# Designing a minibinder for L-threonylcarbamoyladenylate synthase

The target is L-threonylcarbamoyladenylate synthase from a Bacteroidota bacterium.

Target sequence: MYDTWIPEDIEKAADKIKSGGLILYPTDTIWGIGCNATNADAILRVNRVKDRPPGKPLVIQVDSIPMLKEFARDVHPRVETLLEFHNKPLTVIYPVTTGLPDMLKAPDGSIGIRITHDPFCKALIGLSGCPLVSTSANQAGQPFPNTFGEVSSIIIKGVDYVCKYKQGSRDFQPPSVIATFDKSGAFKFIRE

Starting binder, the first template: GLSEEQIEYLREAAEKLQERAKGMESEDDRLFFAQMYMAAYLSVTEEPLSEEELKELAEEAYRLFIAGHDTSVTKEELLEAARILQ

Structure prediction before any mutation:
């Protein structure tokens, strides 16, 4: 048995993303708040809804290596090998990117980007044509929600569209592994 | 246990990674390819591996990519990487 979504769910969510709105959506790991990652005003609103301190970086999702390369300059061949063989949730830290607001970046200018393998997230990114902010659906200082039912009403009221897909699901993967690399291309793995 | 399809996938992954490793002599390269094999293994497992199973995985990666080569990479380094990758 497998989960499916209805087309209207993706269509409505994508329309909101394209217009600068916020969505509450399921990922392969958690319920998250998303917006167009190139839209600075949308990102500011995400931080406001989450009561999130300024200056903290945000992870974004893309649907493919070609999309990744639109934003990450010089993707190292070892990164491409990593992406070929690591198929569970993985965020890679990219030191140099283009076309992304500074608000997403760590103090050193780096951004975490995940290529999603989740079919729903891939469909949503593909239809919207936008890289997607991916941050947990909780206010700062509150526990990460493990299910839709644990998402607070403040978050639900703060977004423009709440995805219907997986609202009854409890089956999520563990948090992503983070991979960083130094100037020589040496990798380091961190568990979130 | 792994299915026959998962075993074949991992065999193919090991062959691809070993072929890519043939022109590369740095211990950092060999460590990287051993880590990629362990990542592939952990990508097909549905449940977290026990500590003993992680040791077995690290020993297999060592055998495939490190043993017999002039590097200082240790089984203990691979085990730590496997813990993190899981």
């Amino acid at each position: 048995m497998y989960d499916t979504w209805i087309p209207e769910d993706i269509e409505k969510a994508a329309d909101k993303i394209k217009s600068g709105g916020l969505i509450l959506y399921p990922t392969d790991t958690i319920w998250g708040i998303g917006c167009n990652a190139t839209n600075a005003d949308a990102i500011l609103r995400v931080n406001r809804v989450k009561d999130r301190p300024p200056g903290k970086p945000l992870v974004i999702q893309v649907d493919s290596i070609p999309m990744l390369k639109e934003f990450a300059r010089d993707v190292h061949p070892r990164v491409e090998t990593l992406l070929e063989f690591h198929n569970k949730p993985l965020t890679v830290i990219y030191p140099v990117t283009t076309g992304l607001p500074d608000m997403l970046k760590a103090p050193d200018g780096s951004i975490g980007i995940r290529i999603t393998h989740d079919p729903f997230c891939k469909a949503l990114i593909g239809l919207s044509g936008c890289p997607l902010v991916s941050t947990s659906a909780n206010q700062a200082g509150q526990p990460f929600p493990n299910t839709f039912g644990e998402v607070s009403s403040i978050i639900i009221k703060g977004v423009d569209y709440v995805c219907k897909y997986k609202q009854g699901s409890r089956d999520f993967q563990p948090p992503s592994v983070i991979a960083t690399f130094d100037k020589s291309g040496a990798f380091k793995f961190i568990r979130e | 246990g792994l299915s026959e399809e998962q075993i074949e996938y991992l065999r193919e992954a090991a062959e691809k990674l070993q072929e890519r490793a043939k022109g590369m002599e740095s211990e950092d390269d060999r460590l990287f390819f051993a880590q990629m094999y362990m990542a592939a293994y952990l990508s097909v497992t549905e449940e977290p591996l026990s500590e003993e199973e992680l040791k077995e995985l690290a020993e297999e990666a060592y055998r495939l990519f490190i043993a017999g080569h002039d590097t200082s990479v240790t089984k203990e380094e691979l085990l730590e990487a496997a813990r993190i990758l899981q």

Every structure and every effect on binding described here comes from computation, not experiment.

## Around the target's Phe85

Does a candidate with Ala13Ser and Ala39Lys lose affinity for the target? Yes, the predicted loss is large. In the template, Ala13 on the first helix rests against the target's Phe85, and Ala39 on the second meets its His86. The candidate has no reliable docked structure. Polar side chains may suit these spots poorly, but neither mutation can be blamed alone.

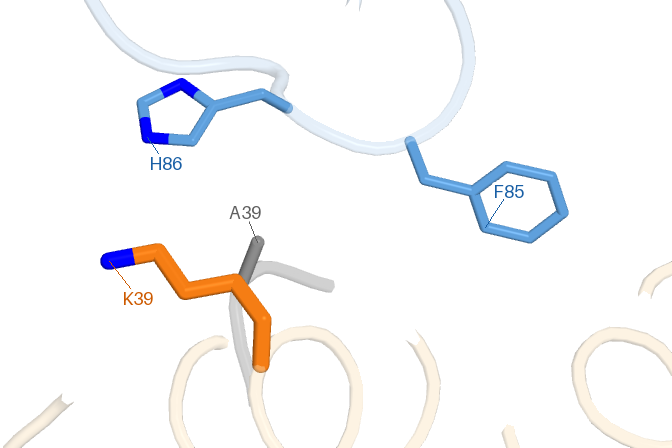
Ala39Lys beside the target's Phe85 and His86, with the old side chain gray, the new one orange and target residues blue. These views use one predicted model apiece and draw its polar contacts as dashes; some don't hold up in repeat predictions, and the text doesn't count them.

Is the combination of Arg20Met, Gln35Ala and Met36Ile worth pursuing? No, it is expected to bind far worse. The binder's Arg20 hydrogen-bonds to the target's Thr81, forms a salt bridge with Glu84 and lies against Phe85; uncharged methionine only packs on Thr81. Binder position 35 shifts from the target's Phe189 to Phe187, and position 36 trades Thr81 for Phe85 while keeping Leu82. The binder's Ala40 also loses its backbone hydrogen bond to Phe85. The missing polar bonds may explain much of the decline.

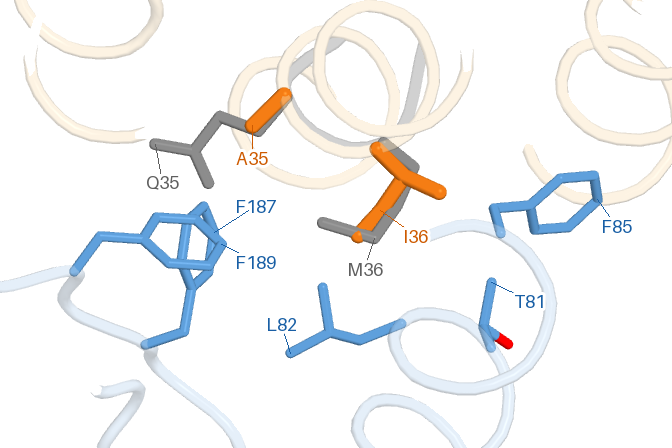
Met36Ile and Gln35Ala with the target's Thr81, Leu82, Phe85, Phe187 and Phe189.

True or false: Ala13Met would cost the binder some of its binding. True, and in the model it costs a great deal. Methionine still touches the target's Phe85, and the binder's Ser43 gains a hydrogen bond to that residue's backbone, but the binder's Lys16 loses contact with it. The longer side chain may disturb the fit around the ring.

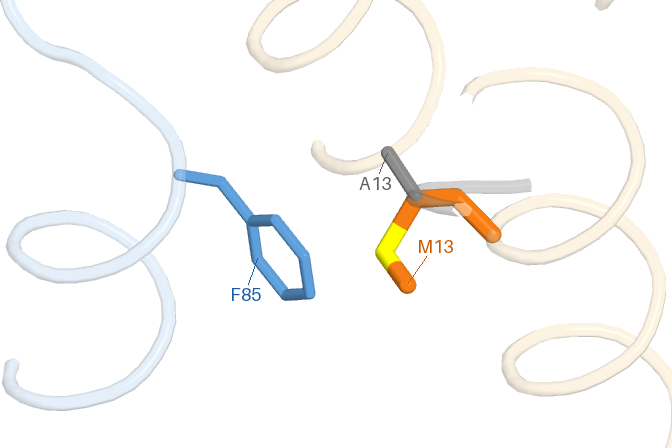
Ala13Met next to the target's Phe85.

Do Arg20Lys, Met24Asp and Asp28Glu together lower affinity? Yes, computed affinity falls sharply. Lys20 keeps arginine's charge but touches only the target's Thr81, while the binder's Lys16 takes up the salt bridge to Glu84. On the second helix, Glu28 rests on the target's Ala186 instead of pairing with Arg78. Loop position 24 makes no lasting contact either way. Keeping a charge does not guarantee keeping its partner.

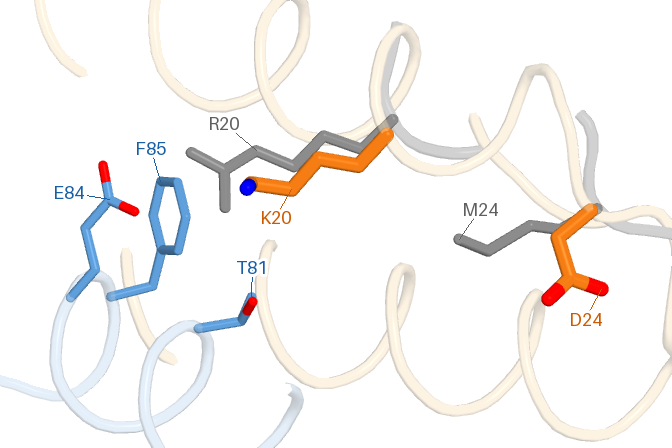
Arg20Lys and Met24Asp, shown with the target's Thr81, Glu84 and Phe85.

Is a candidate with Ala39Val, Ala40Leu and Gln86Leu worth pursuing? No, predicted binding is much weaker, and no dependable complex emerges. The template's Ala39 touches the target's His86, Ala40 sits close enough to Phe85 for a backbone-to-backbone hydrogen bond, and the terminal Gln86 bonds through its backbone to Arg191. Branched side chains might crowd the second helix's close approach, though the mutations cannot be separated.

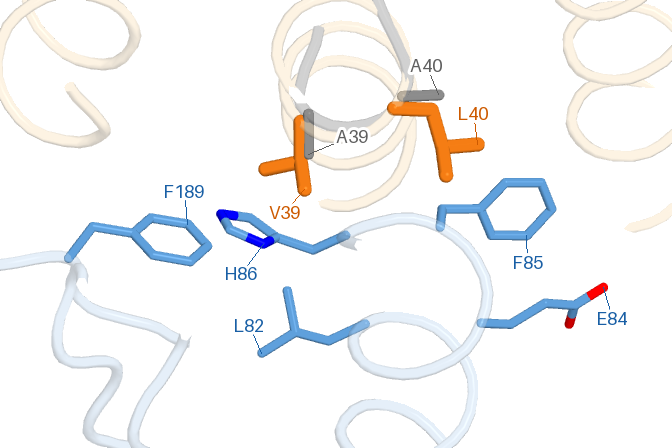
Ala39Val and Ala40Leu laid onto the template's pose, near the target's Leu82, Phe85 and His86.

## Along the target's helix from Arg78

True or false: Asp29Glu with Phe32Trp would weaken binding. True, the model predicts a severe loss. On the template's second helix, Asp29 forms a salt bridge with the target's Arg78, and Phe32 nestles among Arg78, Thr81 and Phe187. Both replacements keep similar chemistry but add size, which may be too much here; the candidate cannot be placed with confidence.

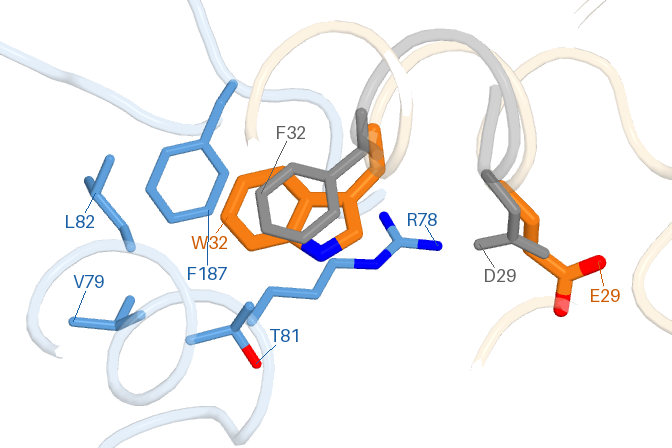
Phe32Trp and Asp29Glu near the target's Arg78, Thr81 and Phe187.

Does the Arg20Phe candidate lose affinity? Yes, heavily by prediction, and its position on the target becomes uncertain. A phenyl ring could in principle pack against the target's Phe85, but it cannot reproduce arginine's bonds to Thr81 and Glu84. This lone mutation suggests that arginine's polar tip matters, consistent with the methionine and lysine candidates, which also lack those bonds at position 20.

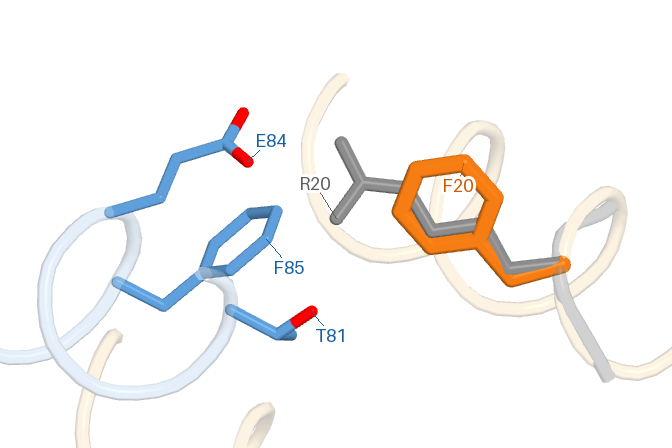
Arg20Phe laid onto the template's pose, facing the target's Thr81, Glu84 and Phe85.

Are Leu17Phe, Asp28Thr and Ser43Leu worth pursuing together? No, modelled binding is far poorer, with no trustworthy docking. The candidate enlarges a side chain that rests on the target's Phe85, removes a charge that pairs with Arg78, and replaces a hydroxyl that bonds to the backbone of Asn87. Leucine's side chain cannot make that bond, which is one possible cause among several.

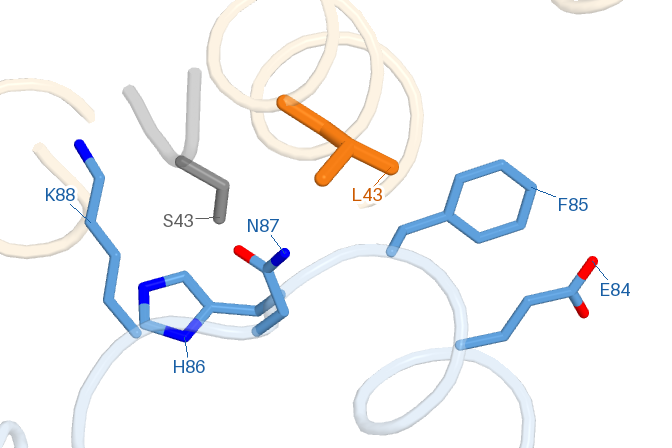
Ser43Leu beside the target's Phe85, His86, Asn87 and Lys88.

## The target's loop and strand from Ser184 to Phe189

True or false: Ala81Thr would cost the binder some binding. False; it is predicted to gain. Ala81, on the binder's fourth helix, has no stable target contact, whereas threonine reaches the target's Phe189. Elsewhere, the binder's Asp28 gains a hydrogen bond to Ser184, Gln35 to the backbone of Phe187, and Ser43 to the backbone of Phe85, although Ser43 stops packing on Asn87. A little extra bulk seems to fill a gap and settle the interface. This candidate becomes the template.

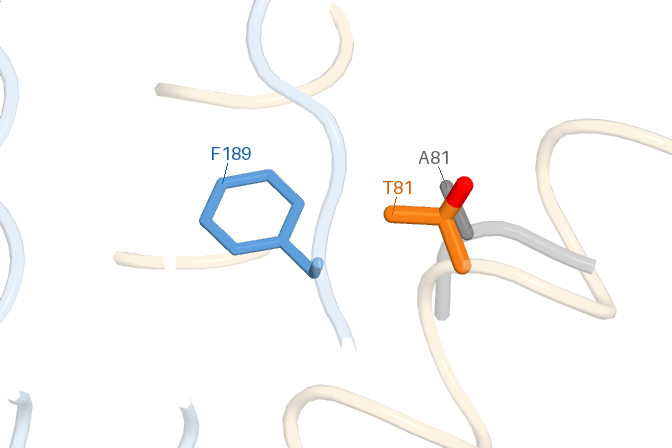
Ala81Thr facing the target's Phe189.

Do Leu17Phe, Leu31Met and Phe32Asp reduce affinity? Yes, the expected drop is steep. Phe17 adds the target's Thr81 to its Phe85 contact, while Met31 lets go of Ala186. Asp32 leaves Thr81 but touches Ala186, forms a salt bridge with Arg78 and bonds to the backbone of Phe187. The binder's Tyr9 also gains bonds to Phe85 and Asn87. Against this, the binder's Arg20 loses its bridge to Glu84, Ala39 its contact with His86, and Ser43 its bond to Phe85. New polar contacts apparently fail to repay these losses and the removal of Phe32's ring.

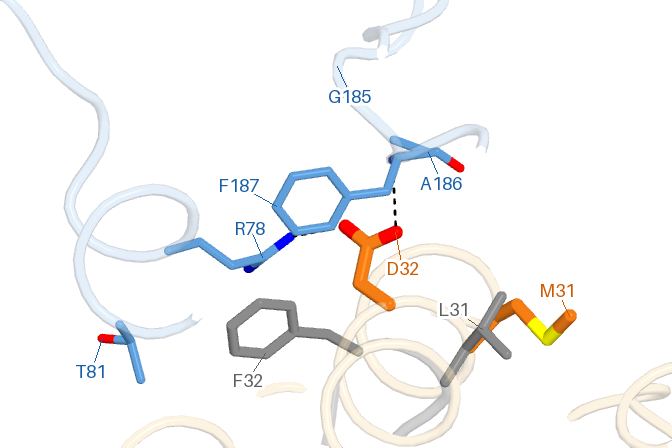
Phe32Asp and Leu31Met with the target's Arg78, Thr81, Ala186 and Phe187.

Is Asp28Ala with Leu42Val worth pursuing? Yes, it binds better in the model. The binder's Asp28 gives up its hydrogen bond to the target's Ser184, and alanine sits against both Ser184 and Gly185. Val42 only grazes His86 and Lys88, where leucine had a backbone bond to Lys88. The binder's Phe32 now reaches Ala186, and Gln35 packs on Phe187. Smaller side chains may let the second helix seat more snugly, though neither mutation is tested alone. Both join the template.

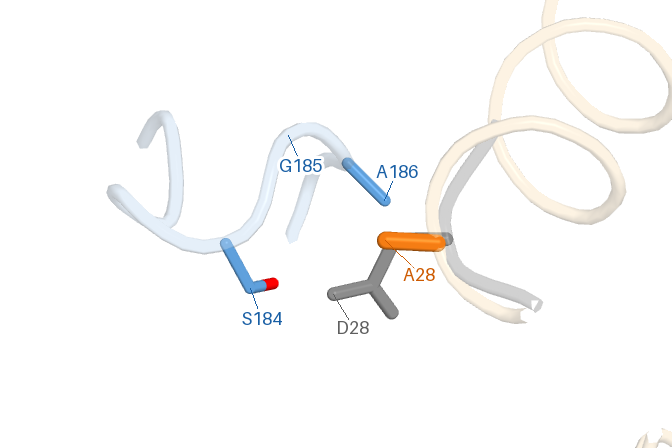
Asp28Ala by the target's Ser184, Gly185 and Ala186.

## From the target's His86 loop to Arg191

True or false: Asp29Ser, Ala39His and Ser43Asn together would sacrifice binding. False; computed binding improves. Ser29 holds the target's Arg78 by a hydrogen bond instead of a salt bridge. Where Ala39 touched only His86, histidine also packs on Leu82 and Phe85 and bonds to the backbone of Leu82. Ser43 bonded to Phe85 and Asn87; asparagine bonds to the backbones of Asn87 and Lys88 and lies against His86 and Lys88. Side chains that both pack and hydrogen-bond seem to suit this stretch. The template takes all three mutations.

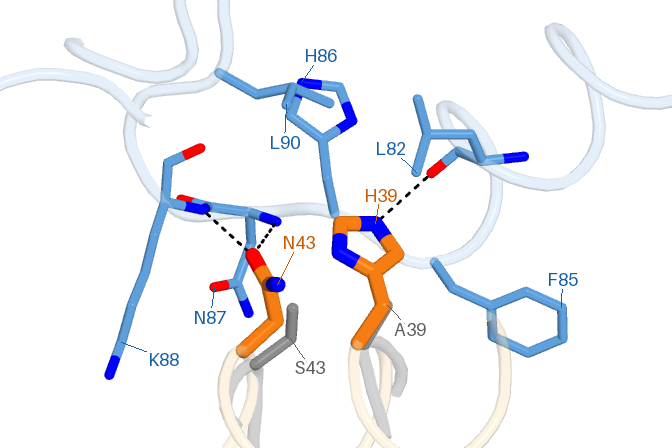
Ser43Asn and Ala39His among the target's Leu82, Phe85, His86, Asn87 and Lys88.

Does the candidate with Ala13Thr and Gln35Glu lose affinity? Yes, by a wide predicted margin. Thr13 still meets the target's Phe85. Glu35 keeps Phe189 but loses both its packing and its backbone bond at Phe187, and the binder's Ala28 and Leu31 lose touch with the target's Ser184 to Ala186. Glutamate lacks glutamine's hydrogen-bond donor, a plausible cause, although a larger residue 13 may also contribute.

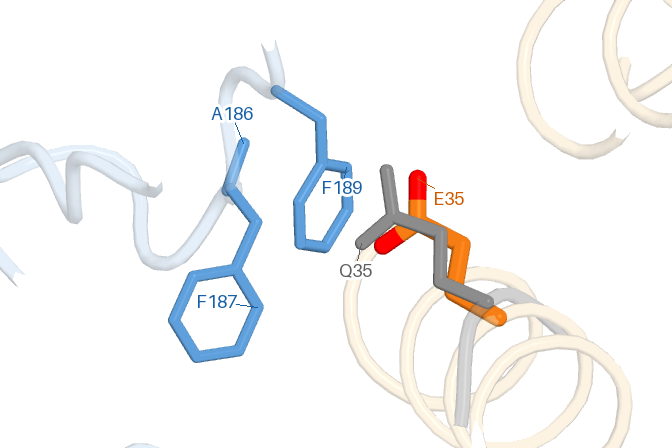
Gln35Glu with the target's Ala186, Phe187 and Phe189.

Is Ser29Arg with Ile84Ser worth pursuing? No, it is expected to bind much worse, and no convincing complex is found. The binder's Ser29 bonds to the target's Arg78, which another arginine could repel. Ile84, on the fourth helix, covers the target's Phe189 and Ile190 and bonds through its backbone to Arg191; serine offers little nonpolar surface. Either change could be responsible.

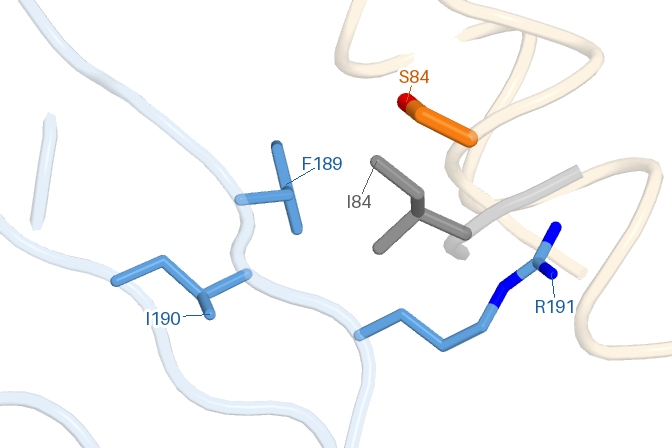
Ile84Ser opposite the target's Phe189, Ile190 and Arg191.

True or false: Leu85Trp would cost the binder some of its hold. True, the predicted cost is large. The binder's Leu85 packs on the target's Phe189 and makes a backbone bond to Arg191. With tryptophan there is no reliable bound arrangement, perhaps because the indole is too bulky for the space.

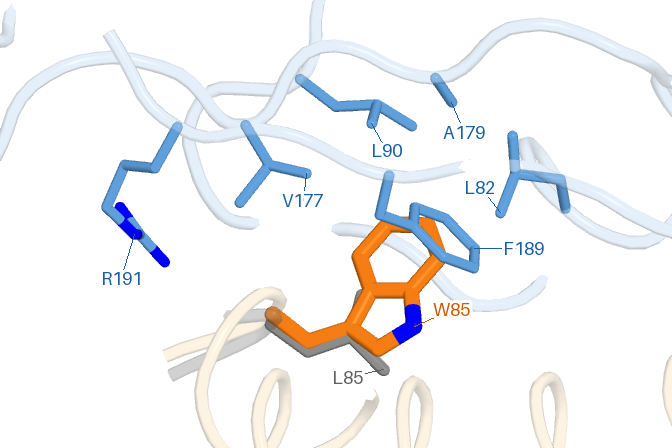
Leu85Trp laid onto the template's pose, near the target's Leu90, Val177, Phe189 and Arg191.

Does Asn43Ser lose affinity? Yes, modelled affinity drops markedly. Serine bonds to the backbone of the target's Phe85 and touches His86 and Asn87, but gives up asparagine's bonds to Asn87 and its whole hold on Lys88. This reversion isolates position 43, and suggests that the longer amide matters in this template.

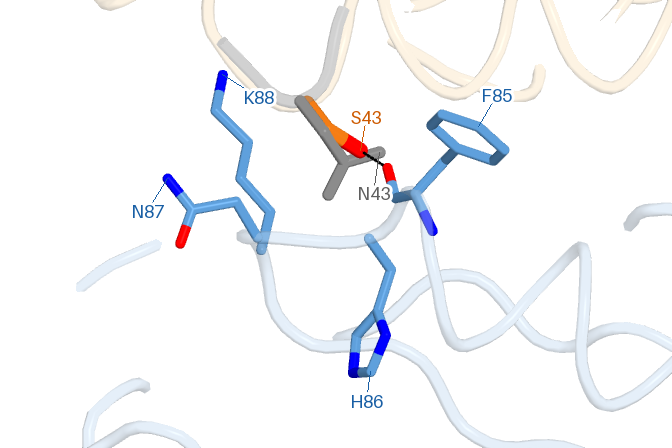
Asn43Ser beside the target's Phe85, His86, Asn87 and Lys88.

## The interface as a whole

The best design carries Asp28Ala, Asp29Ser, Ala39His, Leu42Val, Ser43Asn and Ala81Thr. It is predicted to bind far better than the starting binder, with a confidently modelled interface.

Final sequence: GLSEEQIEYLREAAEKLQERAKGMESEASRLFFAQMYMHAYVNVTEEPLSEEELKELAEEAYRLFIAGHDTSVTKEELLETARILQ

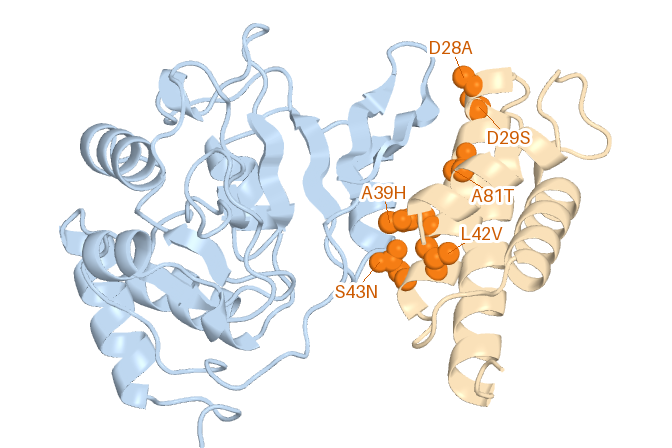
The final complex, with the target pale blue, the binder pale orange and side chains that differ from the start as orange spheres.

What does this target want? Around its Glu84 and Phe85, the predictions favor a small Ala13 and an Arg20 able to form a salt bridge. At its His86 to Lys88 loop, they favor an amide at binder position 43 that reaches the backbone. Against its Phe189, they favor moderate bulk, with threonine at binder position 81 and leucine at 85.

Other preferences rest on combined mutations and are less certain. They include small, uncharged residues at binder positions 28 and 29, phenylalanine at 32 and glutamine at 35 beside the target's Phe187, histidine at 39, alanine at 40 and isoleucine at 84. The predictions argue against enlarging position 13, placing tryptophan at 85 or trading away arginine at 20, and more tentatively against acids at 32 or 35 and a positive charge facing the target's Arg78.